User: What surface does this nanobody cover on MLP-like protein 423 from Arabidopsis thaliana?

Target: MGLSGVLHVEVEVKSPAEKFWVALGDGINLFPKAFPNDYKTIQVLAGDGNAPGSIRLITYGEGSPLVKISAERIEAVDLENKSMSYSIIGGEMLEYYKTFKGTITVIPKDGGSLLKWSGEFEKTAHEIDDPHVIKDFAVKNFKEIDEYLLKQTSA

Starting binder: ELQLVESGGGLVQAGGSLTVSCAASGFHLQIFLMGWSRQAPGKERELVAYIKYDGEIKYEDTVKGRFTISRDNAKNTLYLQMNSLKPEDTAMYYCARGKSGRTGFDYWGQGTQVTVSG

Folding the sequences together gives this model.
Amino acid sequence: MGLSGVLHVEVEVKSPAEKFWVALGDGINLFPKAFPNDYKTIQVLAGDGNAPGSIRLITYGEGSPLVKISAERIEAVDLENKSMSYSIIGGEMLEYYKTFKGTITVIPKDGGSLLKWSGEFEKTAHEIDDPHVIKDFAVKNFKEIDEYLLKQTSA
Amino acid sequence: ELQLVESGGGLVQAGGSLTVSCAASGFHLQIFLMGWSRQAPGKERELVAYIKYDGEIKYEDTVKGRFTISRDNAKNTLYLQMNSLKPEDTAMYYCARGKSGRTGFDYWGQGTQVTVSG
């Protein structure tokens, strides 16, 4: 019974790792403002929104592939290695996945950065698809963030 | 520790109004489907109303227009305002939290009794 699994993806981007990491850390404010088709609102329900234990309620825009509302708890933040993980703990995502934990790592590379994303999941039922659409959305977000950051430095 | 604690039940005359409350602790009710169910003596528990995390509300047909479900996210409390009460509304009223997947609830409170006389 293949209800549990892991998806991985790596994305090369042009922005320096420090700038990309700072943008991710300001996502609560940046994402709804810069990417309203993807993120309508991000509300902090607990904590400061960034530290472990924080809870964010995300209302997605029309560009979201699967769900309109999701609640995330920040599980871990490693500032030295530019890595963070989050779990889905509420909202529409739980209709599809009993558990879902995402991890993002930003790695410096010559000419930019390498973004690693992984999603660990358990499906609510075997007929539910593996979350490839969530992985693809993450890739889209990384590319949009990179484009935004490059325009900020050019302008 | 997850808890749902109902209150506000009591005896009310037919045609009267009553509001029952459900205080949630250990989780944020606004990120779940939350509902009210009731169980009259000798009958099966039945869903009365629910409210989803996106604000969608549904009512059982026999209470539509008379009952209003709502929530106060700052107080982490669910409400059921019951107007135009009838003797057949007499039941133990339970607050419930929806579980992962398509249907059902995984946590209930202990209930609050509503008795409609006359």

Reply: It covers a largely hydrophobic strand surface and an adjoining acidic helix. Numbering each chain sequentially, the binder's CDR1 loop lies on target Leu45, Ala71 and Ile89, CDR2 reaches Ile69, Glu92 and Glu95, and CDR3 meets Leu94. All structures and binding effects here are inferred by computation, not observed.

User: Suppose the binder has leucine in place of Gly101. Does it bind more poorly?

Reply: No, it is predicted to bind better, and becomes the current lead. This CDR3 position trades a backbone hydrogen bond with target Leu94 for one to Glu95. Binder Lys99, Ser100 and Arg102 also settle against target Leu94, Glu95 and Thr124, respectively, suggesting that leucine acts through loop shape.

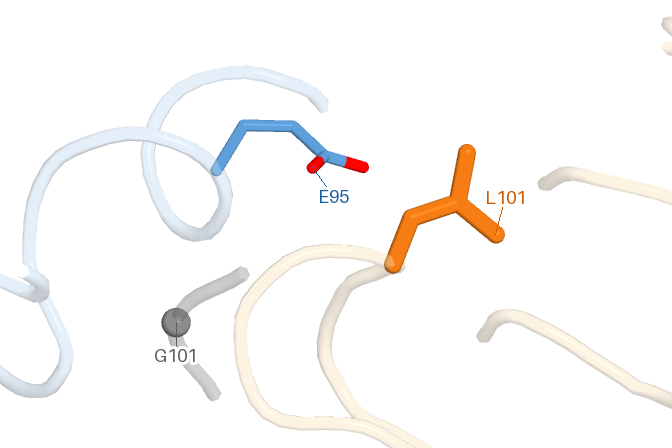
Leucine in place of Gly101 near target Glu95, with the old binder overlaid on the new pose, the old side chain gray, the new orange and target residues blue. In every panel, a dashed line is a polar contact in that particular model; the text counts only contacts that most of the models share.

User: Would asparagine in place of Asp54 make binding weaker than the current lead's, or stronger?

Reply: Probably neither; the predictions are roughly equal, so aspartate stays. Either CDR2 residue only grazes target Ile69. Changes elsewhere may cancel out: binder Arg102, for example, gains a backbone hydrogen bond to target Glu95 but loses its salt bridge with Glu127.

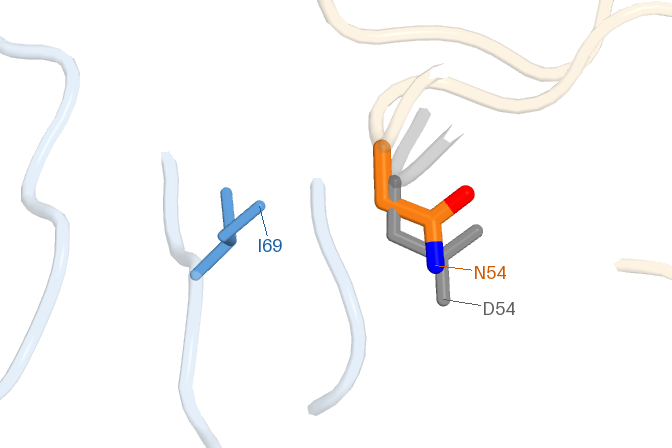
Asparagine in place of Asp54, beside target Ile69.

User: Consider threonine in place of Tyr53. Does it raise, lower or preserve binding?

Reply: It raises predicted binding slightly and joins the current lead. Tyrosine rests on target Gly91 and Glu92 and hydrogen-bonds to Glu95, while the smaller threonine fits against Ile69 and Gly91. Binder Ile31 loses its backbone bond to target Gly91, but binder Gln30 now meets target Leu45 and the Arg102 backbone bonds to target Glu95, perhaps compensating.

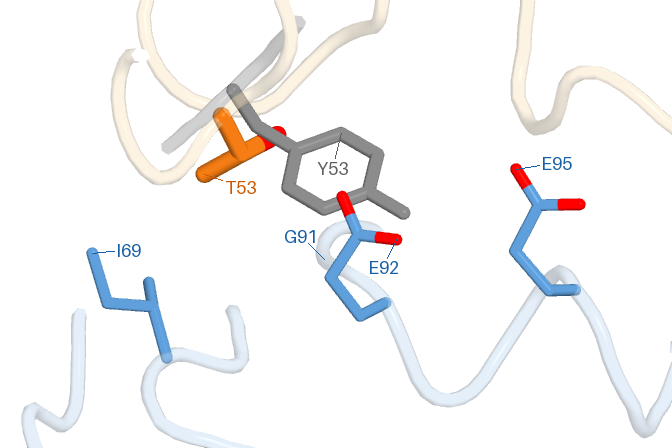
Threonine in place of Tyr53, with target Ile69, Gly91, Glu92 and Glu95.

User: Suppose there is tryptophan in place of Gln30. Is the binder poorer?

Reply: Yes, far poorer in the prediction. Glutamine in CDR1 lies against target Leu45, whereas the tryptophan variant cannot be placed reliably. The large ring may not fit, though no dependable contacts confirm that.

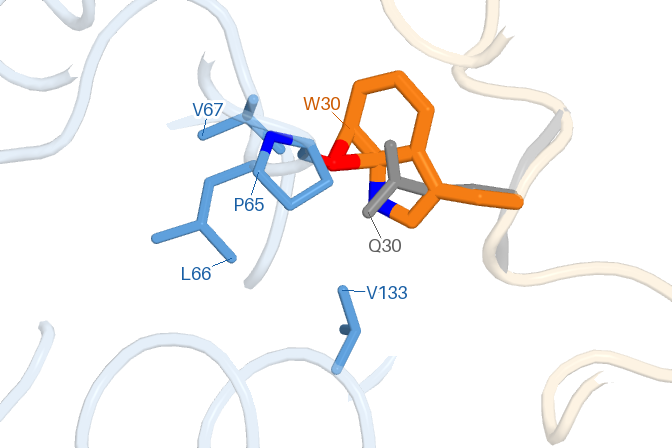
Tryptophan in place of Gln30, with the old binder overlaid on the new pose near target Pro65, Leu66, Val67 and Val133.

User: Would serine in place of Gln30 bind weaker or stronger?

Reply: Much weaker, the predictions say. The short serine hardly reaches target Leu45, and binder Ser100 and Thr103 lose their packing against target Leu94 and Lys98. Binder Arg102 gains a hydrogen bond to target Thr124. These shifts only partly explain so large a drop.

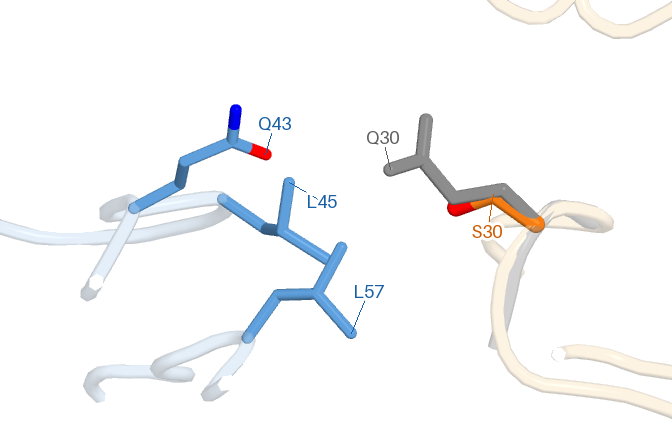
Serine in place of Gln30, with target Gln43, Leu45 and Leu57.

User: Consider arginine in place of Gln30, aspartate in place of Phe32 and tyrosine in place of Thr53 together. What happens to binding?

Reply: Predicted binding is preserved, and the current lead stays. Arginine leaves target Leu45 and skims Leu57 and Ile69, while binder position 32 remains marginal to target Ile89. Tyrosine regains target Glu92 and Glu95, and binder Lys99 bonds to the target Ile89 backbone. This round cannot separate the mutations' effects.

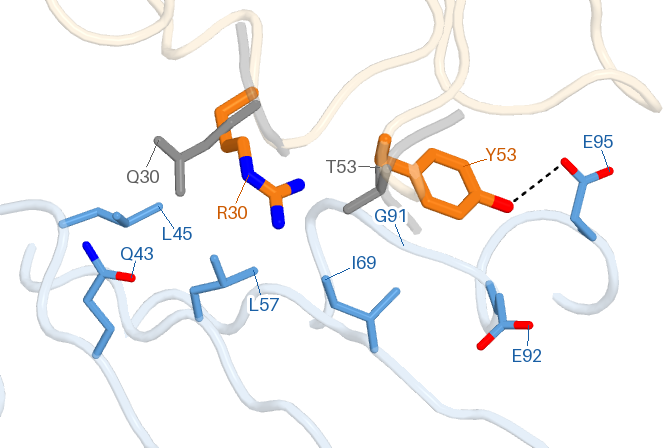
Tyrosine in place of Thr53 and arginine in place of Gln30, with target Leu45, Leu57, Ile69, Glu92 and Glu95.

User: Suppose the binder carries tyrosine in place of Asp54. Does binding suffer?

Reply: Yes, it is expected to. Aspartate sits against target Glu92 despite their like charges, and tyrosine lies on Lys68 and Ile69 instead. However, binder Thr53 loses target Ile69, and binder Ser100 loses its hold on target Leu94. The ring may displace more than relieving the repulsion is worth.

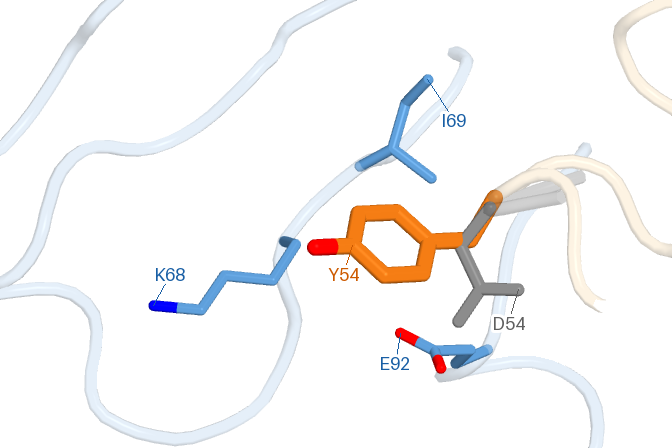
Tyrosine in place of Asp54, with target Lys68, Ile69 and Glu92.

User: Would tyrosine in place of Leu101 weaken or strengthen binding?

Reply: Weaken it, as modelled. The backbone bond to target Glu95 survives, but binder Lys99 loses its packing and Ser100 its hydrogen bond at target Leu94. Binder Glu56 also comes near target Glu92, where their negative charges may repel.

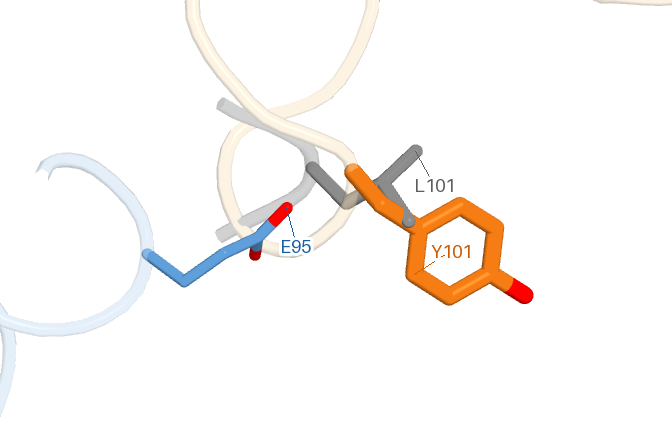
Tyrosine in place of Leu101, beside target Glu95.

User: Consider arginine in place of Leu101. Does binding rise, fall or hold?

Reply: It is predicted to fall. Although target Glu95 is acidic, arginine makes only the same backbone bond, with no salt bridge. Binder Ser100 and Thr103 meanwhile stop resting against target Leu94 and Lys98.

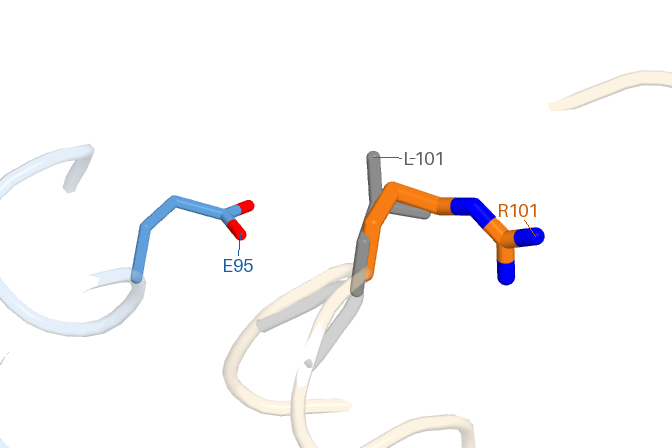
Arginine in place of Leu101, beside target Glu95.

User: Suppose it is phenylalanine in place of Leu101. Is that a poorer binder?

Reply: Yes, by the predictions, so leucine stays. The backbone bond persists, but binder Arg102 loses its salt bridge to target Glu127 while gaining a hydrogen bond to Thr124, and binder Thr53 and Thr103 lose packing. All three larger replacements seem to unsettle neighboring contacts.

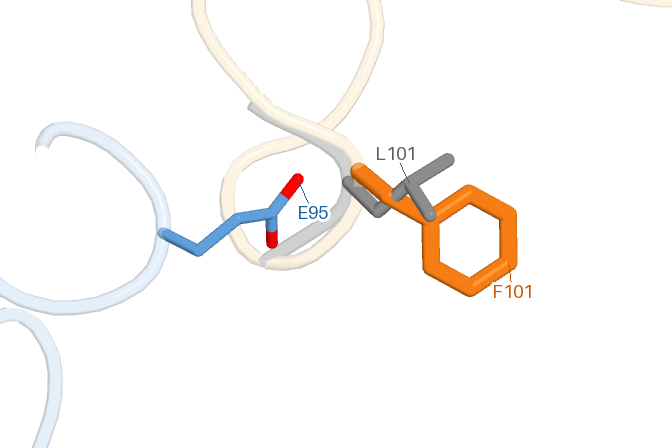
Phenylalanine in place of Leu101, beside target Glu95.

User: Would asparagine in place of Ser100 bind weaker or stronger than the current lead?

Reply: Far weaker, as computed. Serine nestles against target Leu94 and Glu95 and hydrogen-bonds to the Leu94 backbone. With asparagine, no trustworthy arrangement emerges. Its amide can form hydrogen bonds too, but may be too long for this spot.

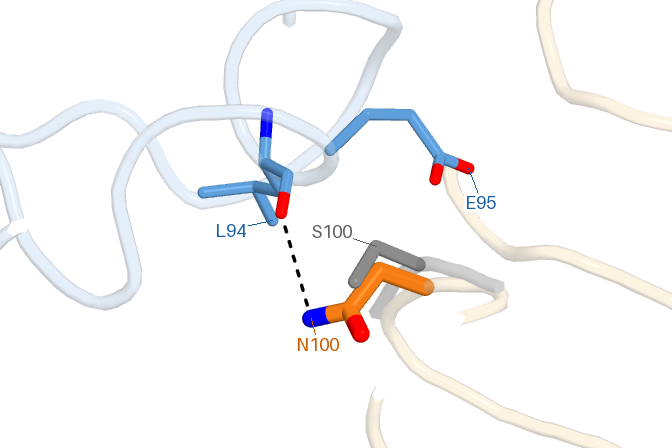
Asparagine in place of Ser100, with target Leu94 and Glu95.

User: Consider phenylalanine in place of His28. Does it raise, lower or preserve binding?

Reply: It preserves predicted binding and is not adopted in this round. Histidine touches target Leu45 and bonds to its backbone; phenylalanine gives up that bond to spread over Leu45, Ala46 and Ile55. Binder Ser100 also loses target Leu94, so the losses may offset the broader hydrophobic contact.

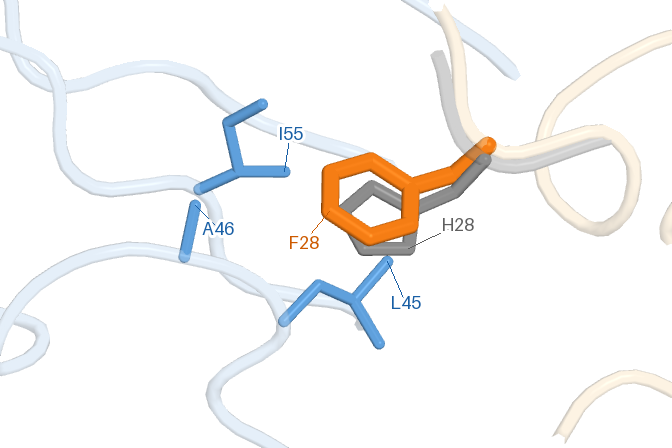
Phenylalanine in place of His28, with target Leu45, Ala46 and Ile55.

User: Suppose there is leucine in place of Ser100. Does the binder become poorer?

Reply: Yes, predicted binding is far poorer, and the binder's position becomes uncertain. Leucine is bulkier and lacks the hydroxyl that bonds to the target Leu94 backbone; either difference could matter.

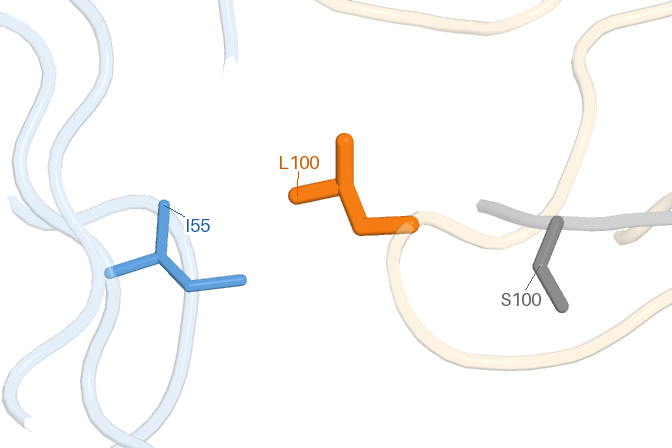
Leucine in place of Ser100, with the old binder overlaid on the new pose near target Ile55.

User: Would phenylalanine in place of His28, valine in place of Gln30 and serine in place of Asp54 together bind weaker or stronger?

Reply: Stronger, according to the predictions, and all three enter the current lead. Phenylalanine again covers target Leu45, Ala46 and Ile55, while valine meets Leu57 instead of glutamine's Leu45. Serine replaces the like-charge pairing at target Glu92 with a hydrogen bond. Each looks chemically suitable, but phenylalanine alone is neutral and the others are not tested singly, so none can claim the gain.

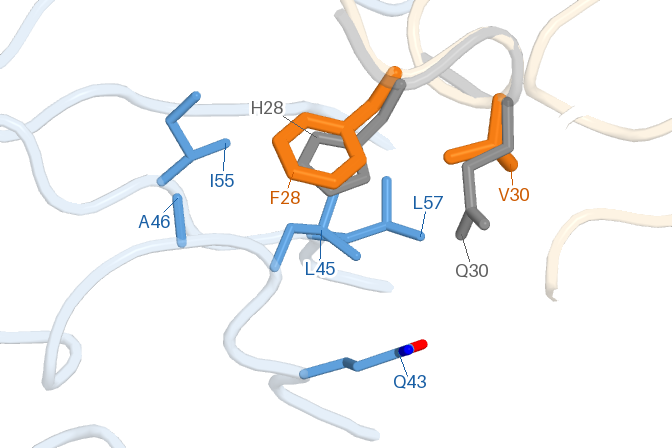
Phenylalanine in place of His28 and valine in place of Gln30, with target Gln43, Leu45, Ala46, Ile55 and Leu57.

User: Consider valine in place of Leu33, glycine in place of Ser100 and tyrosine in place of Leu101. Does binding rise, fall or hold?

Reply: Modelled binding falls sharply. Neither residue at binder position 33 steadily contacts the target. Glycine loses target Leu94 and only brushes Glu95, while tyrosine keeps the backbone bond. Binder Lys99 also leaves target Leu94, and binder Arg102 loses its hydrogen bonds with target Glu95. CDR3 appears loosened, though no single mutation can be blamed.

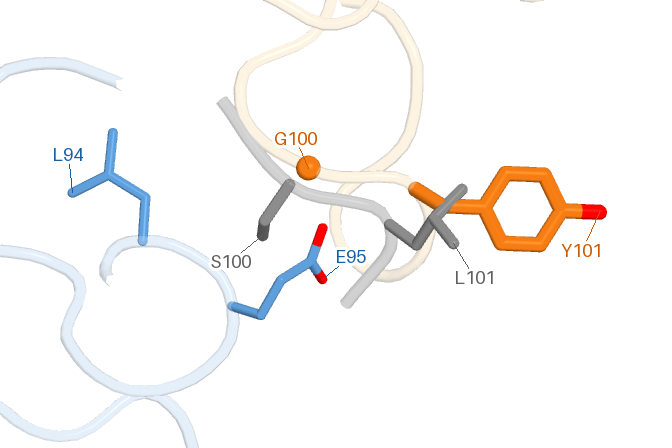
Glycine in place of Ser100 and tyrosine in place of Leu101, with target Leu94 and Glu95.

User: Suppose the binder has isoleucine in place of Thr53. Is it poorer?

Reply: No, it is predicted to be about as good, and threonine stays. Isoleucine keeps target Ile69 and Gly91 and adds Leu57 and Ser70. However, binder Val30 loses target Leu57, and CDR3 sheds some contact with target Leu94 and Glu95, apparently an even trade.

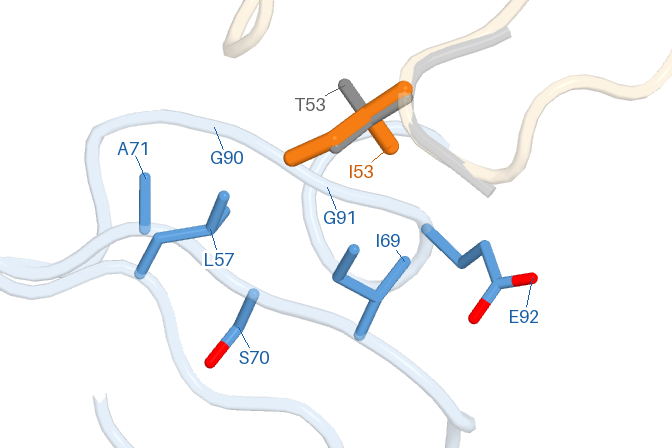
Isoleucine in place of Thr53, with target Leu57, Ile69, Ser70 and Gly91.

User: Which design comes out best overall?

Reply: The one carrying Phe28, Val30, Thr53, Ser54 and Leu101. It is predicted to bind far better than the starting binder, with moderate confidence in its interface.

Final binder: ELQLVESGGGLVQAGGSLTVSCAASGFFLVIFLMGWSRQAPGKERELVAYIKTSGEIKYEDTVKGRFTISRDNAKNTLYLQMNSLKPEDTAMYYCARGKSLRTGFDYWGQGTQVTVSG

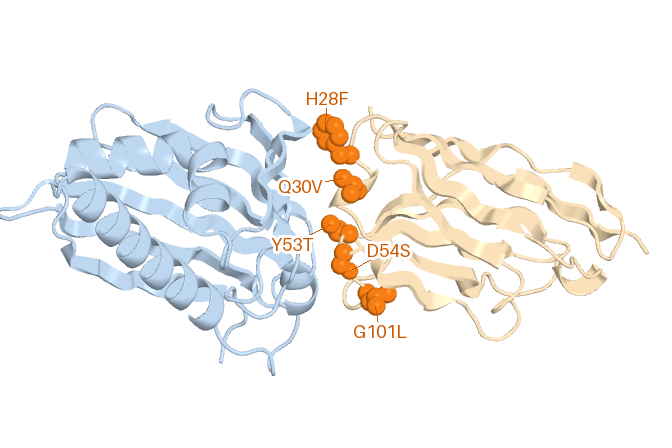
The whole final complex, with the target pale blue, the binder pale orange and side chains that differ from the start as orange spheres.

User: What does this target want from a binder?

Reply: The predictions favor hydrophobic CDR1 side chains over the target's strands: binder Phe28 on Leu45, Ala46 and Ile55, binder Val30 on Leu57, and binder Ile31 on Ala71 and Ile89. In CDR2, they accept threonine or isoleucine at 53 against target Ile69 and Gly91, and favor a small, neutral serine at 54 beside target Glu92, at least alongside Phe28 and Val30.

In CDR3, they favor serine at 100 to bond with the target Leu94 backbone and leucine at 101, with binder Lys99 against target Leu94 and binder Arg102 reaching target Glu95, Thr124 and Glu127. They argue against replacing binder Ser100, and against aromatics or arginine at 101, tryptophan or serine at 30, and tyrosine at 54.